# Mutating a minibinder against a Secundilactobacillus flavodoxin-like domain-containing protein

Target sequence: MTAKNLIAFYSWSGNTEALATAISHLTDSDVYEIKVPADTFSDDMYATSDIAKQQLANNQLPSLSGQVPDVSQYEHVFVGGPTWSGAPSTPVLRFLNAIKDSPVTLIPFYTHAGTAGGYEQAFAKAAAQSHVLKGFGTSGYGVGHAESQVKAWLNRIGID

Starting minibinder: MSLDELNAEFLKKLAELEYEELKELLKEYDKLYEKLGFRISVEVKKDGDEITAYIHVYDENDPSNIVAAARVIYKNGKVKSFDPPDFGGV

Here is the predicted structure of the unmutated complex.
């Protein structure tokens, strides 16, 4: 009934969604979009950055809309989002906190604007007890051209 | 040099240089970006002893396609804050 994998992603403008779609075409995966209430962020990138920084400074990660799925039944959970300040976006951090008591194998994927900084290290810290495999990151420009790189990455980490 | 490599180098330089060096840096990198089909725009706002610069790298043939961006705030000419927006996830 359930696929082998889950793809969970947050996308602010659509770039991470496009990467999630590419992964879904190459794997046996269910797809879950991490959503936040409509007024959580701005449609302006600098205002959104300021909001996210305030969330982190106040230790107040955004609420998630809808019900977080039970991840315990999946072989792998892909977790994706934009790179915000060299780290996972605040909705992704909230999702990781929501699943922290259900250890599972996590695979990060992310989009960035030229550098991802220490994204995978920050992701692994937020993943708590879960095992984290090598992730895949690409630029927003690069996501439209990434299919062969995604396929190669999936092969390297052992995902059929 | 790839676009991703040029973006990383440019953003690193932006975070390191003082306001008085900004114009020369933008002139240098505009030439490099032009070879790849991109251009740099800058908007500067001054408020007392602070200067905020909004810097965008955009596709010359589609200016709505921004491939790198930063907001730099200077106080007394020195970098007070550097905020590369998260366009990789945009």

Every structure and binding effect described here was computed by a predictive model, not measured.

## Candidate 1: D4N/R71L

D4N/R71L ranked lower than the starting design, which remained the running best. Binder Asp4, in the first helix, had hydrogen-bonded to target Ser139. Binder Arg71, in the third strand, had rested against target Tyr46 and formed a salt bridge with Asp50. The variant could not be placed reliably on the target. Leucine cannot form that bridge, though either mutation could have been responsible.

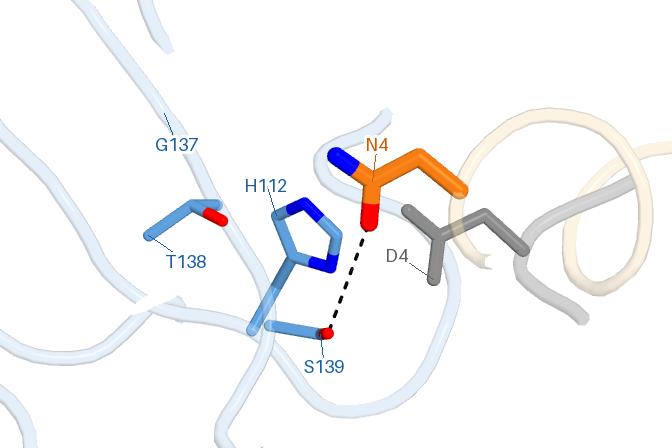
D4N near target His112 and Ser139, with the old side chain gray, the new one orange and target residues blue. Only one of the repeated predictions is pictured each time, with dashes for its possible hydrogen bonds; the description keeps to bonds found in a majority of the models.

## Candidate 2: D4N/D83A

Predicted affinity was lower with D4N/D83A too, and no dependable binding mode emerged. Binder Asp83, in the fourth strand, had hydrogen-bonded to target Ser49 and paired with Lys53. Alanine can do neither, which may have outweighed any relief from repulsion by target Asp50. D4N remained a suspect as well.

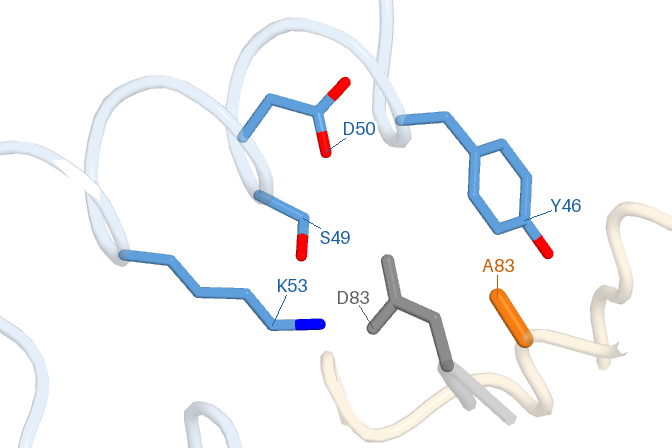
D83A beside target Ser49, Asp50 and Lys53.

## Candidate 3: A8S/A69S

A8S/A69S gave a poorer predicted binder. Ala8, in the binder's first helix, had only grazed target Gly114, while Ala69, in its third strand, had brushed target Met45 and Tyr46. Burying a hydroxyl without a partner can be costly, but such faint contacts and the variant's uncertain placement left the result unexplained.

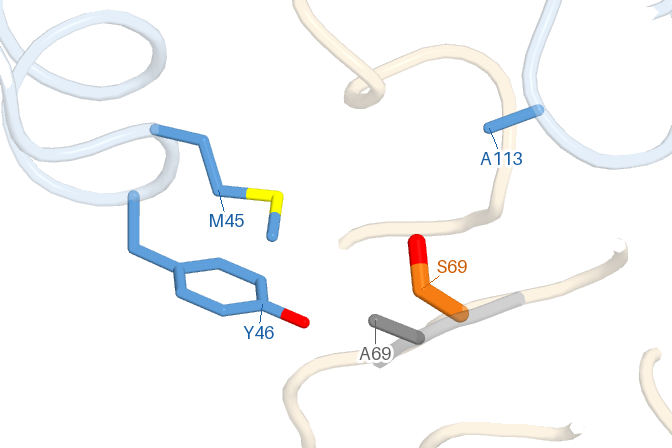
A69S near target Met45, Tyr46 and Ala113.

## Candidate 4: D86P/G88V

D86P/G88V ranked about level with the running best and was not kept. In the binder's C-terminal loop, Pro86 lay against target Met45 and Tyr46, whereas Asp86 had met Thr83. Position 88 traded faint contacts with target Asn15, Thr111 and Gly140 for one with Met45, and binder Phe38 reached target Tyr141. The rearrangement brought no clear net benefit.

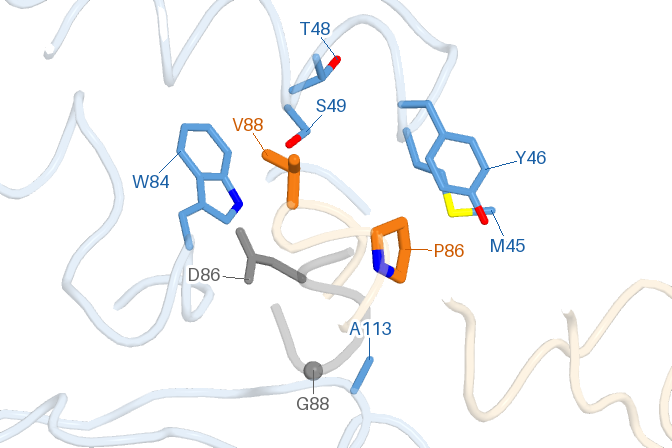
D86P/G88V near target Met45, Tyr46 and Trp84, with the old binder overlaid on the new pose.

## Candidate 5: L3I/D4P

L3I/D4P was predicted to diminish binding. Binder Leu3 had leaned on target Tyr141, next to the hydrogen bond from Asp4 to target Ser139. Proline cannot make that side-chain bond, and isoleucine branches closer to the backbone than leucine. Either might explain why the variant found no convincing position.

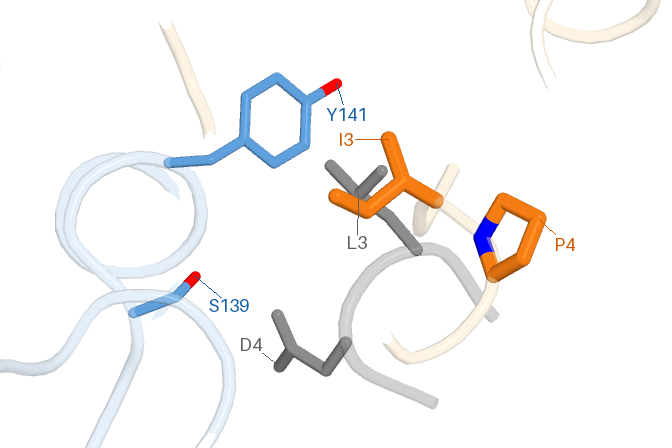
L3I/D4P by target Ser139 and Tyr141, with the variant overlaid on the earlier pose.

## Candidate 6: E18D/K75E

Predicted affinity was essentially unchanged by E18D/K75E, so the starting design stayed. Neither binder position, 18 in a loop or 75 in the third strand, engaged the target consistently before or after, which probably made both tolerant. Binder Phe87 gained a contact with target Ala113, to no evident advantage.

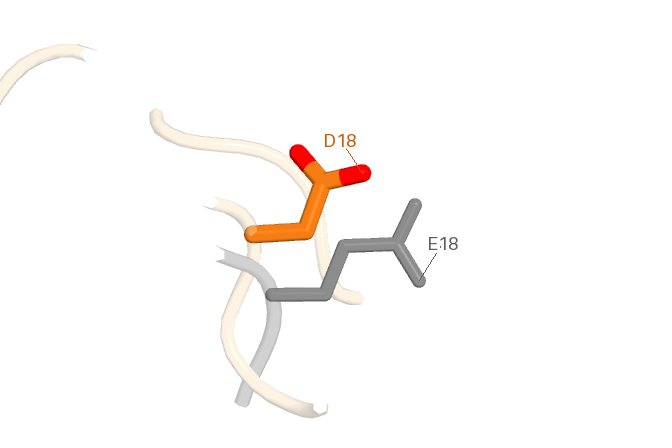
E18D, with no target residue close enough to draw.

## Candidate 7: P85Y/D86L

With P85Y/D86L, the design ranked lower. In the binder's loop, Pro85 had nestled against target Met45 and Tyr46, and Asp86 against Thr83. The new complex was too uncertain to interpret. Tyrosine may have been too bulky, or the loop may have needed proline's rigidity, but the leucine could also have contributed.

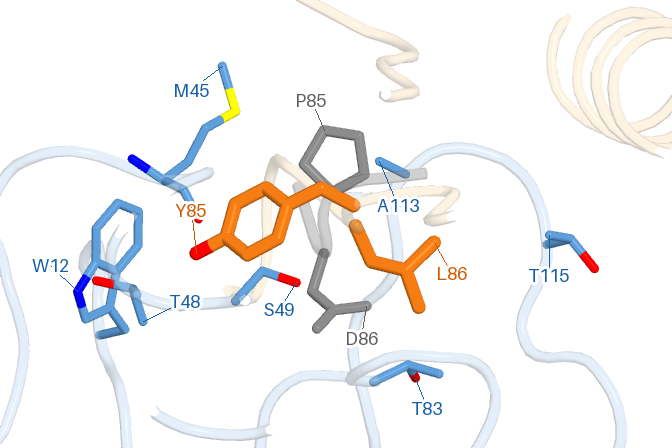
P85Y/D86L among target Trp12, Met45, Thr83 and Ala113.

## Candidate 8: D86P/F87P

D86P/F87P produced a better predicted binder and became the running best. Binder position 86 moved from target Thr83 to Met45 and Tyr46, while position 87 left Met45 for Thr48, Ser49 and Trp84. The binder's third strand also gained backbone-to-backbone hydrogen bonds, from Val67 to target Gly114 and from Ala69 to target Ala113.

Binder residues 84 to 87 were now all prolines, plausibly stiffening the loop into a shape that fitted this partly aromatic surface. D86P had made no difference alongside G88V, which suggested a role for F87P or for the combination.

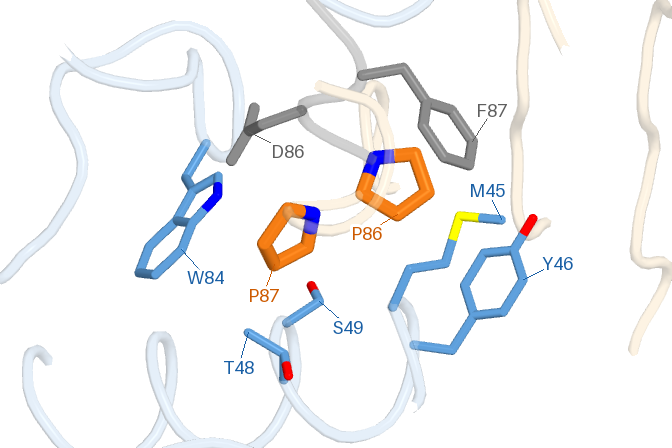
D86P/F87P near target Met45, Tyr46, Thr48 and Trp84, with the old binder overlaid on the new pose.

## Candidate 9: L11K/A68G

Predicted affinity was far lower for L11K/A68G, which lacked a reliable docking arrangement. Leu11, in the binder's first helix, had covered target Gly114 and Thr115, while binder Ala68 had skimmed target Ala113 and Gly114. Lysine may have put a charge where a nonpolar group fitted, and glycine may have loosened the strand that bonded to this target loop.

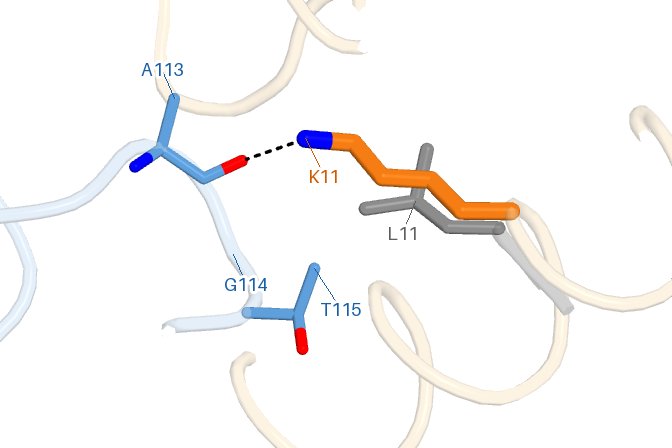
L11K facing target Ala113, Gly114 and Thr115.

## Candidate 10: R71F/P86S

R71F/P86S ranked far below the running best. Phenylalanine could not reproduce the salt bridge from binder Arg71 to target Asp50, and serine removed the proline ring that had sat against target Met45 and Tyr46. Both losses were plausible causes, with no trustworthy complex to distinguish them.

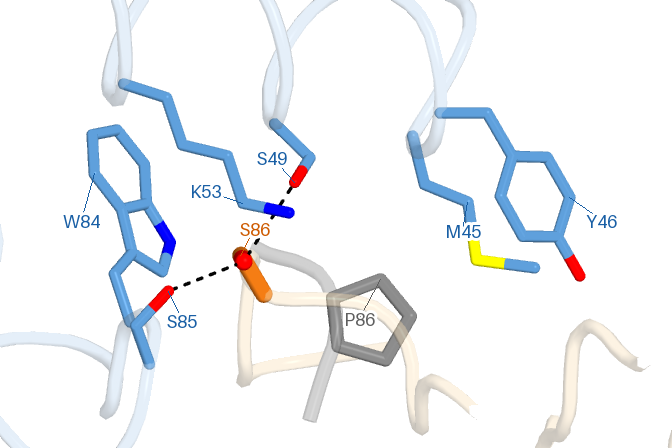
P86S near target Met45, Tyr46, Ser49 and Trp84.

## Candidate 11: R71K/P85L

R71K/P85L was predicted to diminish binding sharply, and the binder's placement became uncertain. Binder Pro85 had touched target Ala113 and shared a backbone hydrogen bond with target Ser85, a geometry that leucine may have disturbed. Lysine kept the charge at binder position 71 but lacked arginine's flat guanidinium group, which can lie against a ring like target Tyr46 while pairing with Asp50.

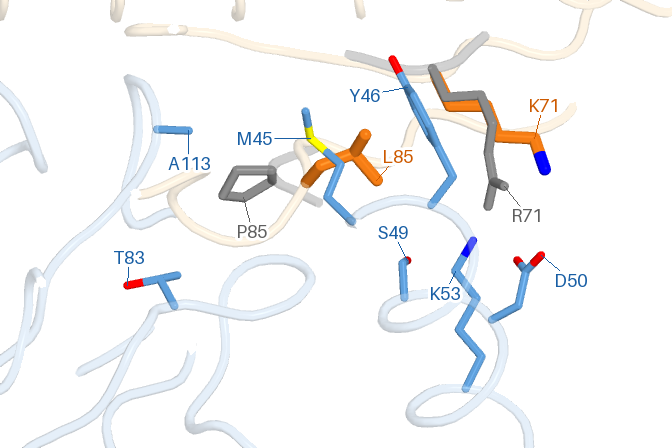
R71K/P85L beside target Tyr46, Asp50, Lys53 and Ala113.

## Candidate 12: V67L/V90Q

V67L/V90Q ranked far higher, and both mutations were carried forward. Binder Leu67 kept valine's contact with target Tyr141 but not its backbone bond to Gly114. At the binder's C-terminus, Val90 had touched target Ala113 and Gly140, whereas Gln90 had no lasting partner.

Elsewhere, binder Pro84 gained a backbone bond with target Ser85, Pro86 reached target Trp12 and Thr48, and Asn7 lost touch with target Gly114. Leucine's longer reach, or a polar tail content in water, may have let the proline-rich loop settle more snugly.

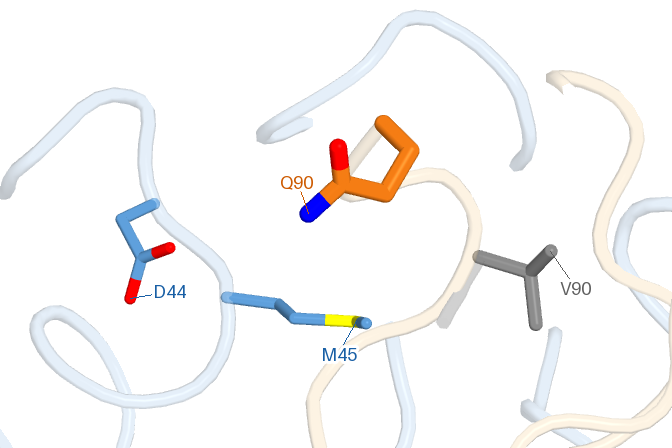
V90Q with target Asp44 and Met45, the old binder overlaid on the new pose.

## Candidate 13: L3F/F10L

L3F/F10L made a much poorer predicted binder. Neither position in the binder's first helix had been in steady contact, and Leu10 stayed clear, but Phe3 now met target Tyr141. Binder Asn65 and Leu67 lost that tyrosine, and Ala69 lost its backbone bond to target Ala113.

Phe3 may have competed for Tyr141 and shifted the binder. New contacts from binder Asp4 to target Ser139, and from Ile66 and Ala69 to target Met45, apparently did not compensate.

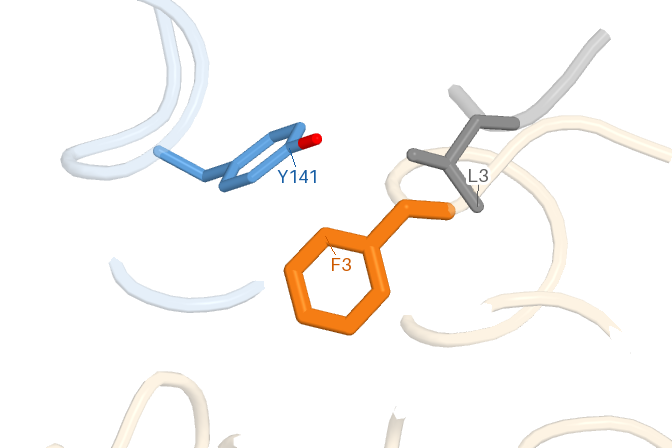
L3F next to target Tyr141.

## Candidate 14: S81E/P84V

S81E/P84V was predicted to boost binding greatly and became the running best. In the binder's fourth strand, Ser81 had lacked a stable partner, while the longer Glu81 formed a salt bridge with target Lys53 despite lying near Asp50. Binder Val84 preserved the backbone bond to target Ser85 and the contact with Thr115, and added Ala113.

Binder Asn7 also regained target Gly114, Asp59 met target Tyr141, and Asp83 no longer sat close to target Asp50. Better charge pairing and closer nonpolar fit could both have helped.

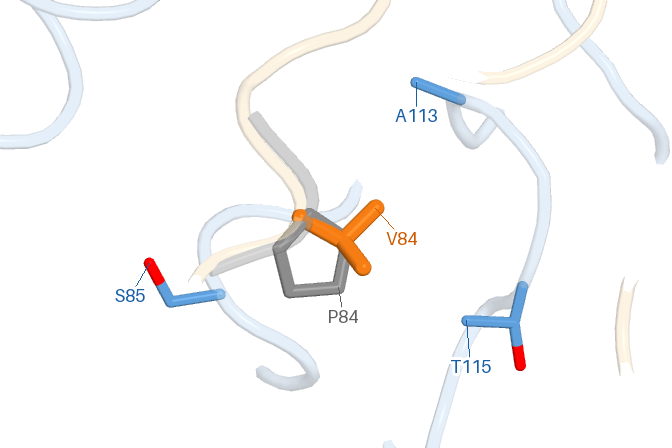
P84V beside target Ser85, Ala113 and Thr115.

## Candidate 15: V84P/P87F

Restoring two original residues with V84P/P87F left predicted affinity far lower. Binder Pro84 only brushed target Ser85 and Thr115, without the backbone bond. Binder Pro87 had hydrogen-bonded through its backbone to target Ser13 and fitted against Pro82, Thr111, His112 and Ala113; phenylalanine kept only Ala113 and added Met45. Binder Asp59 also lost target Tyr141.

Since Pro84 had made the backbone bond in candidate 12, the bulky Phe87 may have displaced the loop, though it was not tested alone.

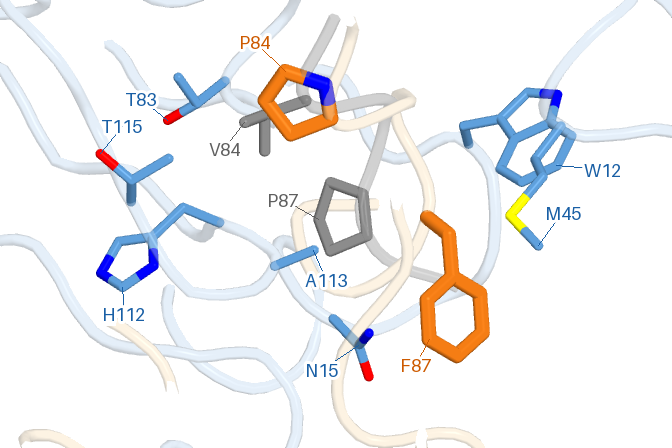
V84P/P87F among target Met45, His112, Ala113 and Thr115.

## Candidate 16: L67V/P86E

L67V/P86E ranked far lower and was dropped. Binder position 67 still touched target Tyr141. Binder Pro86 had been surrounded by target Trp12, Met45, Thr48, Ser49 and Trp84, but Glu86 instead met target Pro82 and hydrogen-bonded to Thr111. A carboxylate probably suited the tryptophan-lined site poorly. Binder Leu11 and Asp59 also lost target Thr115 and Tyr141, respectively, suggesting a wider shift.

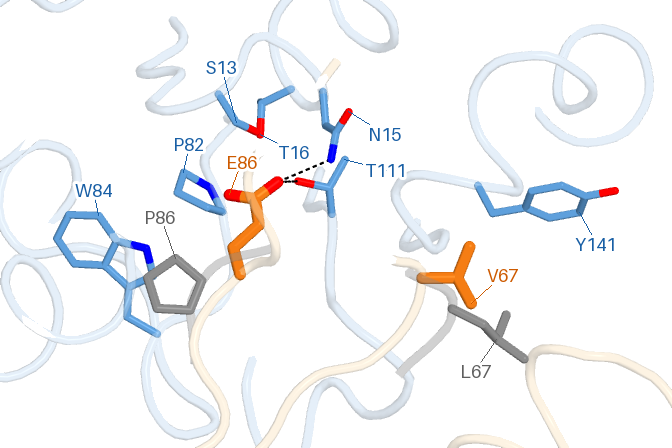
L67V/P86E near target Pro82, Trp84, Thr111 and Tyr141.

## The final design and what the predictions favor

Candidate 14 was best overall, ranking far higher than the start and carrying V67L/S81E/P84V/D86P/F87P/V90Q.

Final sequence: MSLDELNAEFLKKLAELEYEELKELLKEYDKLYEKLGFRISVEVKKDGDEITAYIHVYDENDPSNILAAARVIYKNGKVKEFDVPPPGGQ

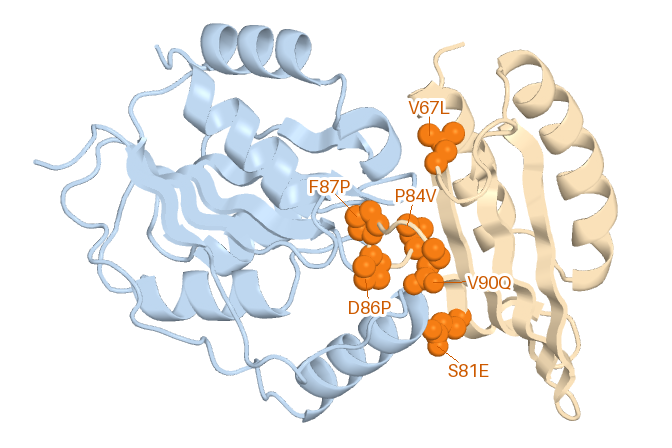
The final complex, with the target pale blue, the binder pale orange and side chains that differ from the start as orange spheres.

Mutations came in pairs, so individual preferences remain inferences. The predictions favored a compact, stiff, nonpolar binder loop: Val84 against target Ala113 and Thr115, Pro85 against Met45 and Tyr46, Pro86 by Trp12 and Trp84, and Pro87 by Thr111 and His112.

Along the target helix, they favored binder Tyr54, His56 and Arg71 around target Tyr46, with complementary charges nearby: Arg71 for target Asp50, and Glu81 and Asp83 for target Lys53. Binder Phe38, Asp59, Asn65 and Leu67 gathered around target Tyr141, while nonpolar Leu11 and the Ala69 backbone held the target loop from Ala113 to Thr115.

The predictions disfavored pairs that placed bulky or polar side chains at binder positions 85 to 87, replaced Arg71 or Asp83, combined a charge at 11 with glycine at 68, or introduced an aromatic rival for target Tyr141 at position 3.